The target is a ricin-type beta-trefoil lectin domain-containing protein from Saccharopolyspora, and the sequence here may be just one domain of it. The site is a patch of beta strands and neighboring loops, where nonpolar side chains sit among serines, charged groups and exposed backbone.

Target sequence: MAPLTTWLRALPVVPMLLAATAGVAAAQQGEVEIRTFAGKCADVSASSTADDVALIQYSCNDQPNQRFDIVQVGPDLVEIRTFAGKCLDVRGASSADLAPIVQFSCNGQDNQAFRIAGVGSGLVEIRTVSGKCLDVRGAAPADLTPIVQFSCNGQDNQLFRIV

The starting design is a 70-residue minibinder: MSDNDYGDEFTEEEKKLAEVILEFYNSPDLSQEERAALAAFYMYLLDKGQTDITEDNVEDAFEDYLEEER

Structure prediction before any mutation:
């Protein structure tokens, strides 16, 4: 059994200030979940605040890394901002299928802008600048499944609920 | 849309890989950075079609991946 002292020492006076600033800075946008076809959530992996962190599907757990702010930045264009104050980003500005969606510092580039298109029944496609769709890779229902860009095909793993 | 559209296109080997990676991902010994890198590692394995990762070799394979990522 691992000694408890190793984990308890990770509790020091880590500033509670981080929790006090949440939400107020983004007072003009709502907080939403992005629900997948499997009834799970888009999730900034590991609750990491770093750049280049994978967006995945994970069981919904009401934690901040599963909440996003959708911010209009142009006609029919939005940024999708993460709990870390960063942006969802098509990695490397790639136009290829299977390009990962990641968290990255907001930079105003087109690969951080998305179009959300309703397709009925409360479902949406989330389209990238390349005209592709966010896609739960391989239509796998498991936790950790990457969310990627893929040619839009109308399948359920490319349909989301913004709740 | 149908309630039964959970098409599982993963092979049995890919499903086992997902279980191994998820168990490691949820380990209390990993830092946030290591957990984020492990999510990237899983995507890398899927891209390569590599499914021979088990509980016995996952840590070594992940360390090799991290050295290559640099």
């Amino acid at each position: 059994m691992a000694p408890l002292t190793t984990w308890l020492r990770a509790l020091p006076v880590v500033p509670m200030l981080l929790a006090a600033t949440a939400g107020v800075a983004a007072a003009q946008q709502g907080e939403v979940e992005i629900r997948t076809f499997a009834g799970k959530c888009a999730d900034v992996s590991a609750s990491s605040t770093a750049d280049d962190v994978a967006l995945i599907q994970y069981s919904c757990n009401d934690q901040p890394n599963q909440r996003f702010d959708i911010v209009q930045v142009g006609p029919d264009l939005v940024e999708i901002r993460t709990f870390a104050g960063k942006c969802l980003d098509v990695r490397g500005a790639s136009s290829a299928d299977l390009a990962p969606i990641v968290q990255f510092s907001c930079n105003g580039q087109d690969n951080q802008a998305f179009r959300i298109a309703g397709v009925g029944s409360g479902l949406v496609e989330i389209r990238t600048v390349s005209g592709k769709c966010l896609d739960v890779r391989g239509a796998a229902p498991a936790d950790l499944t990457p969310i990627v860009q893929f040619s839009c095909n109308g399948q359920d793993n490319q349909l989301f609920r913004i709740v | 849309m149908s309630d039964n559209d959970y098409g599982d296109e993963f092979t049995e080997e890919e499903k086992k890989l997902a279980e191994v990676i998820l168990e490691f991902y949820n380990s209390p010994d990993l830092s946030q950075e290591e957990r984020a890198a492990l999510a990237a590692f899983y995507m890398y394995l899927l891209d390569k079609g590599q499914t021979d990762i088990t509980e016995d070799n996952v840590e070594d394979a992940f360390e090799d991946y991290l050295e290559e990522e640099r």

All the structures and binding effects that follow come from computation, not measurement.

At the start, the binder's first helix lays I21, L22, Y25 and N26 against the region around target Y58, D143 and L144. Its second helix runs from the target's S45–S47 loop to P100, P146 and R137, and its N-terminal loop reaches target F37 and A140. Each round mutates the best design so far, the template, and is judged against it.

Round 1 tries D5K, reversing a charge in the binder's N-terminal loop, where D5 has no steady contact with the target. On a quick pass, D5K seems to hurt predicted binding. The variant has no reliable bound pose, and with no contact to lose at this position, the interface offers no clear explanation.

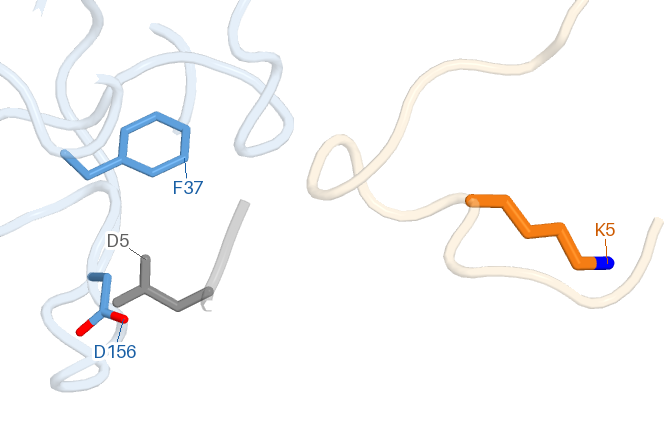
D5K overlaid on the template's pose, with the old side chain in gray, the new one in orange and target F37 and D156 in blue. Throughout, dashed lines are the polar contacts of just the one model drawn; the text follows the consensus of the predictions, so the two can differ.

Round 2 is Y6L+Y25F. Binder Y6, in the loop, rests on target F37. Y25, in helix 1, lies against target S45, Y58 and L144 and hydrogen-bonds to the backbone of A46. The result is a large loss of predicted affinity, and the binder can no longer be placed with confidence. Phenylalanine keeps the ring but lacks the hydroxyl for that bond, a plausible cause, though Y6L may share the blame.

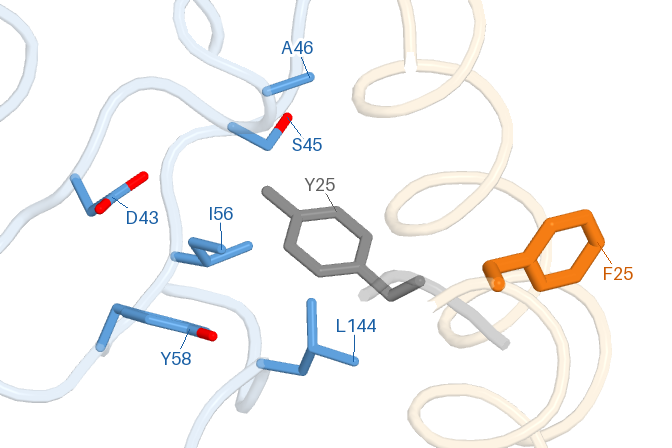
Y25F overlaid on the template's pose, near target S45, A46, Y58 and L144.

Round 3, D5N+N26Y, neutralizes the loop aspartate and replaces a helix 1 asparagine that hydrogen-bonds to target Y58. The variant's predicted affinity is lower than the template's. No dependable pose emerges. A bulky tyrosine may be unable to reproduce the short asparagine's bond, but its effect can't be separated from that of D5N.

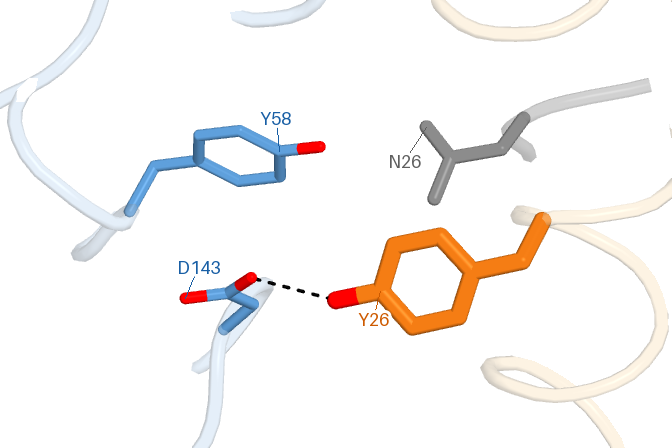
N26Y with target Y58 and D143.

Round 4 brings E9H+A39K. Binder E9, in the loop, grazes target G138, while A39, in helix 2, lightly touches target S45, A54, I56 and L144. Computed binding strength comes out far below the template's, with no trustworthy pose. A long, charged lysine probably fits badly in the close, mostly nonpolar space around position 39, although E9H could also contribute.

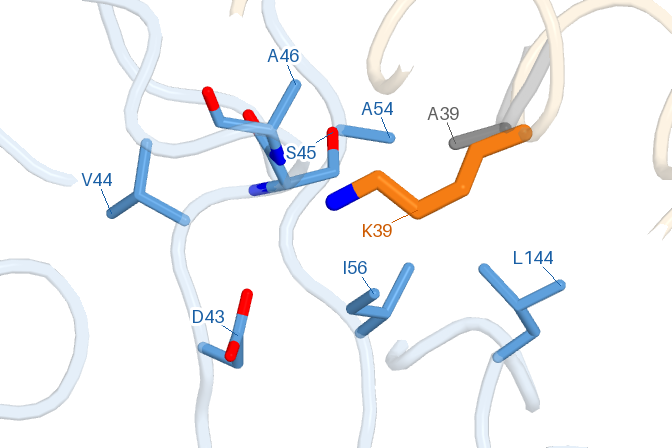
A39K overlaid on the template's pose, among target S45, A54, I56 and L144.

Round 5 tests D29N+R35K. D29 sits in the loop between the binder's first two helices with no lasting target contact, and R35, in helix 2, leans on target A46. The pair looks binding-neutral in the prediction, so the template stays. The pose shifts, but K35 still leans on target A46 and N29 remains free. Lysine's hydrocarbon stem can presumably do the same job as arginine's.

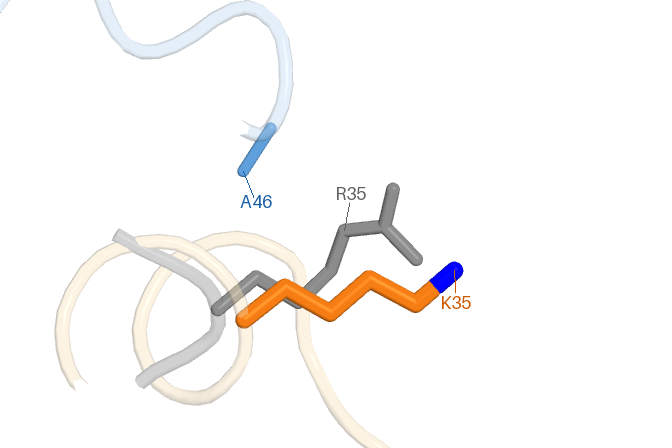
R35K beside target A46.

Round 6, Y6I+R35F, changes the binder residues that rest on target F37 and A46, respectively. The variant shows a large drop in predicted affinity, and its placement is uncertain. A rigid ring may not fit where flexible arginine and lysine do, or the loop may need its tyrosine. Both variants that replace Y6 fare badly, but each carries a second mutation.

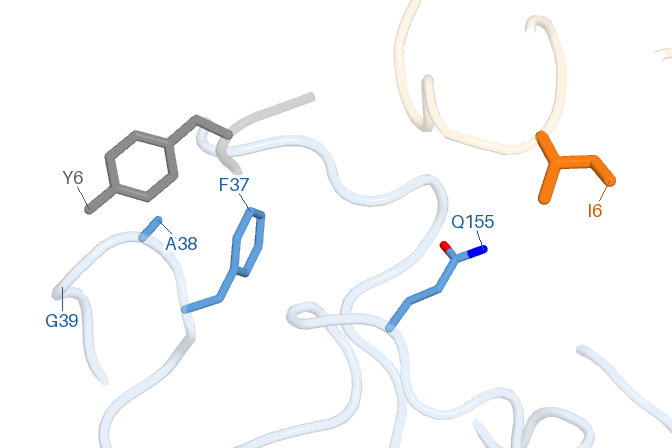
Y6I overlaid on the template's pose, near target F37, A38, G39 and Q155.

Round 7 makes Y25K alone, replacing the helix 1 ring that sits against target S45, Y58 and L144 and whose hydroxyl bonds to A46. Compared with the template, modelled affinity is much lower, and no convincing pose is found. This time the loss belongs to one position. Lysine likely can't supply tyrosine's broad packing surface, and it brings a charge close to a target leucine.

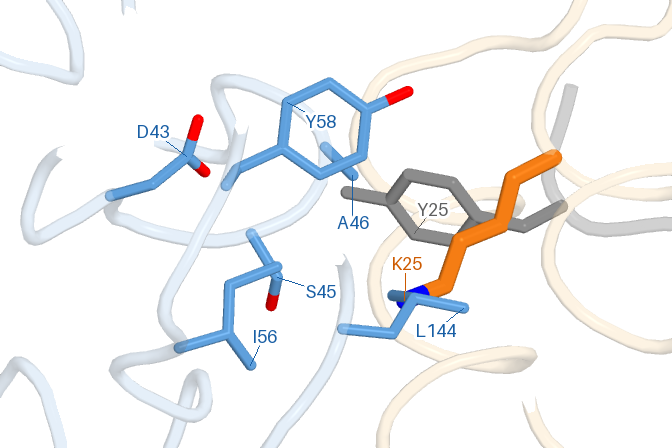
Y25K overlaid on the template's pose, near target S45, A46, Y58 and L144.

Round 8 is D8E+A40F. Neither D8, in the binder's loop, nor A40, in helix 2, holds a steady contact with the target. Predicted binding is far stronger than for the template, and the variant takes its place. The pose shifts, and F40 settles against target D52, V53, A54, R91, P100 and V102, while E8 finds no steady partner in this model. The ring seems to fill a largely nonpolar hollow beyond alanine's reach. That makes A40F the likelier cause, though it isn't tested alone.

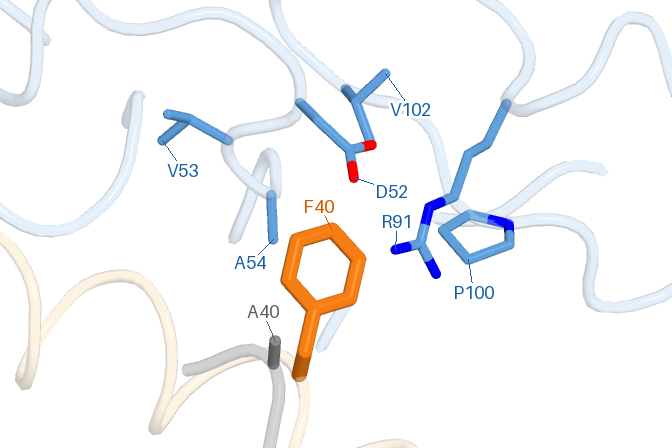
A40F among target D52, V53, A54, R91, P100 and V102.

Round 9 applies D47E to the new template, lengthening the helix 2 residue that forms a salt bridge with target R137. A quick look at the prediction says this hurts binding. E47 only brushes the arginine. The charge is unchanged, so the extra methylene probably carries the carboxylate out of position.

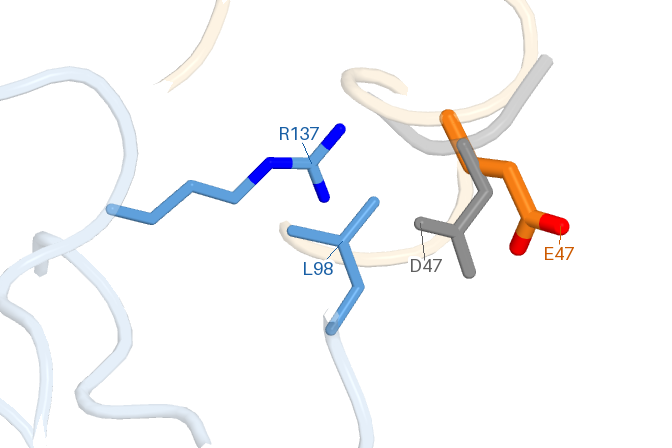
D47E with target L98 and R137.

Round 10 combines D5K+Q32Y. In the current pose, binder D5 makes a backbone hydrogen bond with target Q155. Q32, in helix 2, bonds to the backbone of target A46 and S47 and lies against A46 and S48. Predicted affinity falls steeply, leaving no reliable pose. Tyrosine likely can't replace the glutamine amide's bonds, but D5K was unfavorable on the earlier template and may cost something here too.

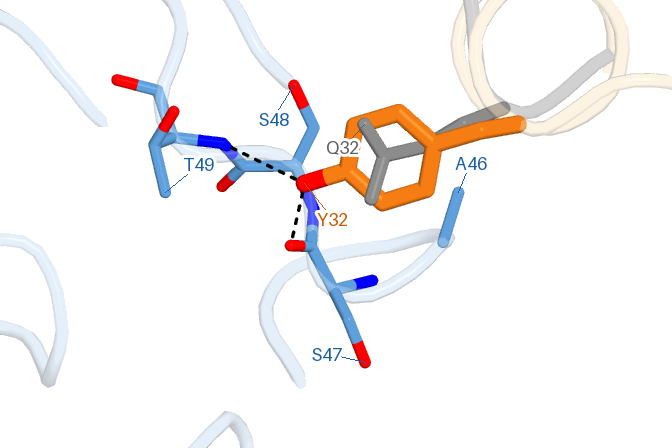
Q32Y beside target A46, S47, S48 and T49.

Round 11 is N4H+D47E. Binder N4, in the loop, just reaches target Q155, and D47 pairs with target R137. This variant's computed affinity is far lower than the template's. H4 has no steady contact, and E47 again only skims the arginine. Since D47E alone costs less, N4H appears to add to the damage, though the faint contact it loses hardly explains why.

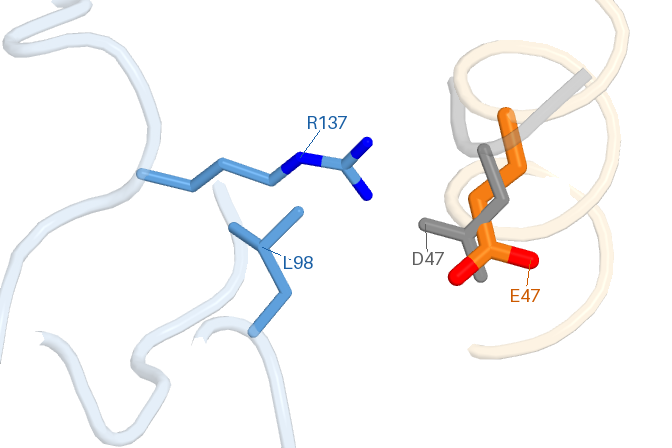
D47E, from the N4H+D47E variant, with target L98 and R137.

Round 12 tries A36V in helix 2, where the alanine now makes only glancing contact with target S45, A46 and S48. Modelled binding strength is higher than the template's, and V36 is carried forward. The valine nestles against target V53. Its added methyl groups probably close a small gap between nonpolar surfaces.

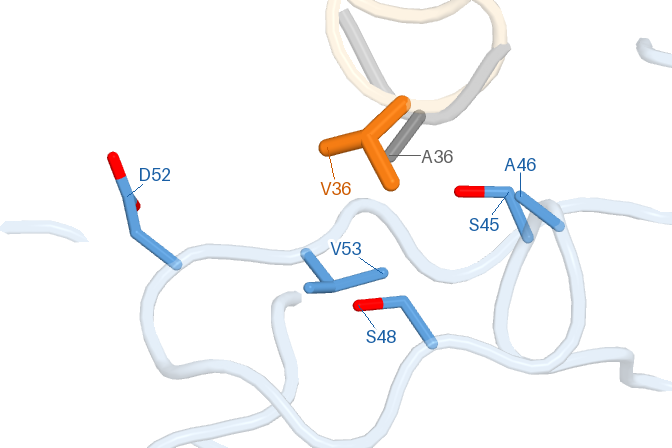
A36V near target S45, A46, S48, D52 and V53.

Round 13, E8D+Q32D, shortens two binder side chains. In this template E8 lies on target F150, while Q32 bonds to the backbone of target A46 and S47 and touches S48. The pair seems to hurt predicted binding. D8 loses its contact, and D32 merely grazes target A46. Aspartate has less reach and, unlike glutamine, can't donate a side-chain hydrogen bond, so either change could be responsible.

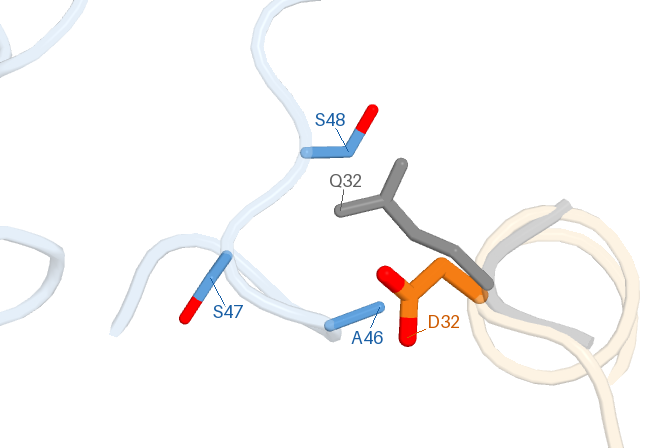
Q32D beside target A46, S47 and S48.

Round 14 tests N26Q+M43E. Binder N26 hydrogen-bonds to target Y58, and M43, in helix 2, lies across target P100 and P146. The outcome is a loss of predicted affinity. Both new residues keep those partners, so the contacts alone don't explain it. Holding a carboxylate against nonpolar proline rings may be costly, as may pinning down the more flexible glutamine.

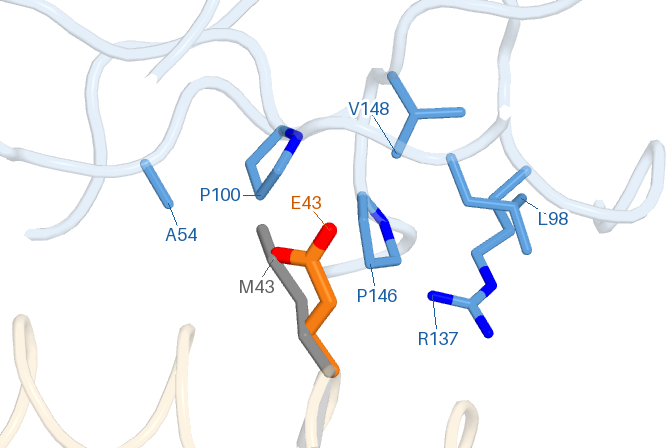
M43E among target A54, L98, P100, R137, P146 and V148.

Round 15 makes R35M+F40N, both in helix 2. R35 rests on target A46, and F40 sits among target D52, V53, A54, R91 and V102. Expected affinity is much lower than the template's, and the binder has no well-defined pose. A small, polar asparagine would leave the hollow poorly filled, which agrees with round 8, though R35M may also matter.

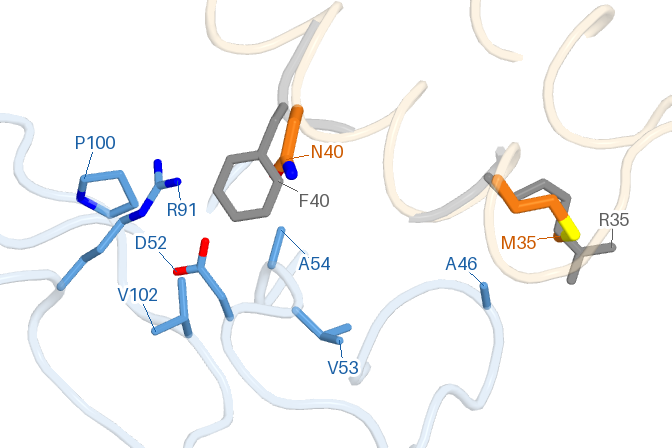
R35M+F40N with target A46, D52, V53, A54, R91, P100 and V102.

Round 16 is A39V+D60E. Binder A39 lightly touches target S45 and A54, while D60, in helix 3, has no regular target contact. Predicted binding is stronger than for the template, so both mutations stay. V39 now presses against target A54, and E60 remains off the interface. The contacts point toward valine without proving its role. Taken with round 4, they suggest room for a little more nonpolar bulk at position 39, but perhaps not for a long, charged chain.

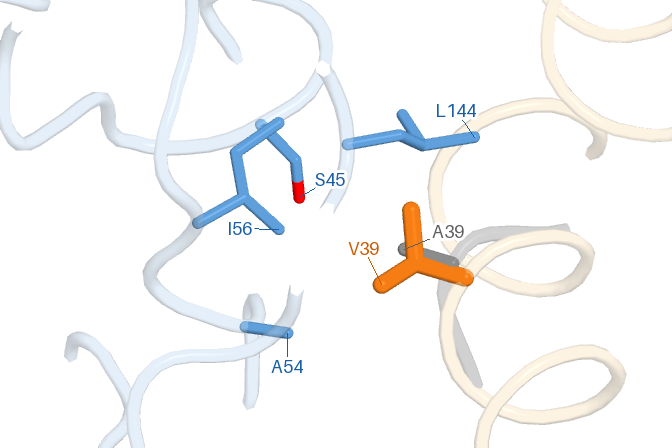
A39V near target S45, A54, I56 and L144.

Round 17 puts K15L into helix 1, replacing a lysine with no steady target partner. At a glance, predicted binding is unchanged, and the template keeps K15. Leucine finds no partner either, which probably explains the indifference. Elsewhere, binder F40 loses touch with target V102 at no apparent cost.

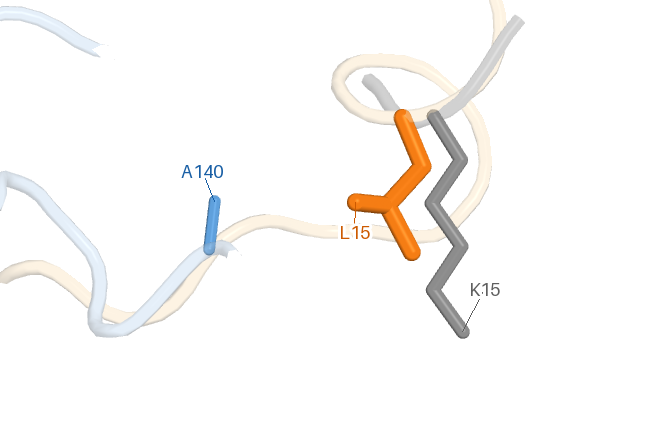
K15L with target A140.

Round 18 tries A18G+M43I. A18, in helix 1, makes no consistent target contact, and M43 covers target P100 and P146. The variant gains predicted affinity and becomes the template. I43 covers the same prolines, and G18 has no target partner. The new contacts arise in the binder's loop: E8 lies against target F150 once more, and F10 meets target R137 and forms a backbone-to-backbone hydrogen bond with G138. A compact isoleucine, or the space left by glycine, may let the loop settle closer, but neither mutation can be credited alone.

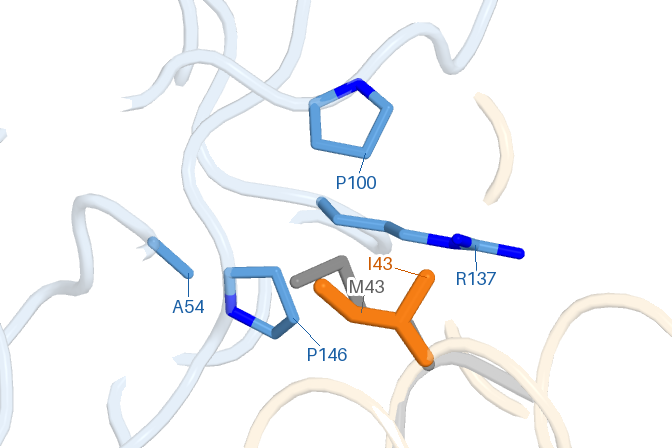
M43I near target A54, P100, R137 and P146.

Round 19 is N26Q+I43F, changing the binder's hydrogen-bond partner for target Y58 and its cover for target P100 and P146. Computed binding strength is lower than the template's. Q26 keeps the bond, and F43 reaches target A54 as well as the prolines. However, binder V39 loses target A54, and binder E8 loses target F150. The ring may crowd its neighbor on the helix, although N26Q, shared with round 14, could account for both losses in predicted affinity.

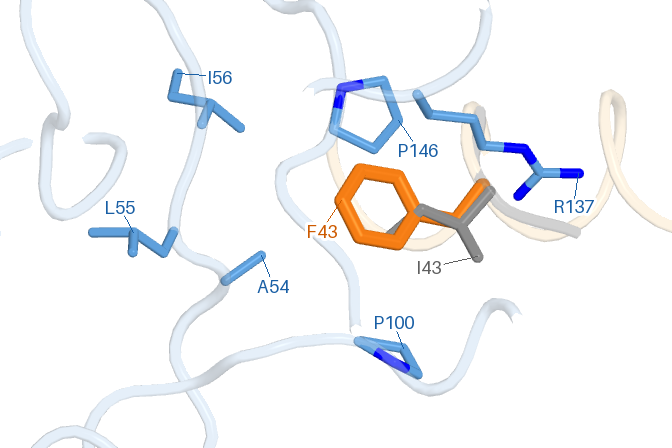
I43F near target A54, I56, P100, R137 and P146.

The best design overall is the one from round 18. It carries D8E+A18G+A36V+A39V+A40F+M43I+D60E, has a confidently modelled interface, and is predicted to bind far better than the starting design.

Final sequence: MSDNDYGEEFTEEEKKLGEVILEFYNSPDLSQEERVALVFFYIYLLDKGQTDITEDNVEEAFEDYLEEER

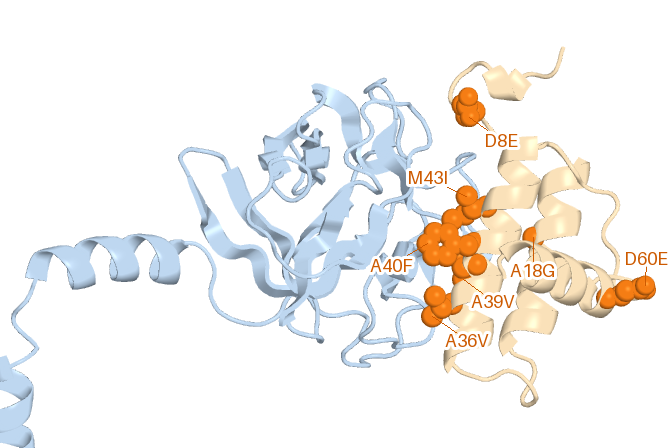
The whole final complex, with the target in pale blue, the binder in pale orange and the side chains that differ from the start as orange spheres.

So what does this target want? The predictions favor a closely fitted, nonpolar face on the binder's second helix. That means an aromatic ring at position 40 for the hollow around target V53, A54, R91 and V102, valines at 36 and 39 against target V53 and A54, and isoleucine at 43 over target P100 and P146. Of these, only V36 is supported by a single mutation. Binder I21, L22, Y42 and L46 extend the packing around target L144 and P146, though they are never varied.

Around that face, the predictions favor polar side chains with the right reach: tyrosine at binder position 25 and glutamine at 32 for the target's A46–S47 backbone, asparagine at 26 for target Y58, and aspartate at 47 for target R137. Either arginine or lysine seems to serve at 35, and the favored binder loop keeps Y6, E8 and F10 against the target.

They argue most directly against lysine at binder positions 5 and 25 and glutamate at 47. More tentatively, because the mutations come in pairs, they advise against losing Y6 or the Y25 hydroxyl, replacing N26 or Q32, putting charge at 39 or 43, adding rings at 35 or 43, and leaving a small polar residue at 40.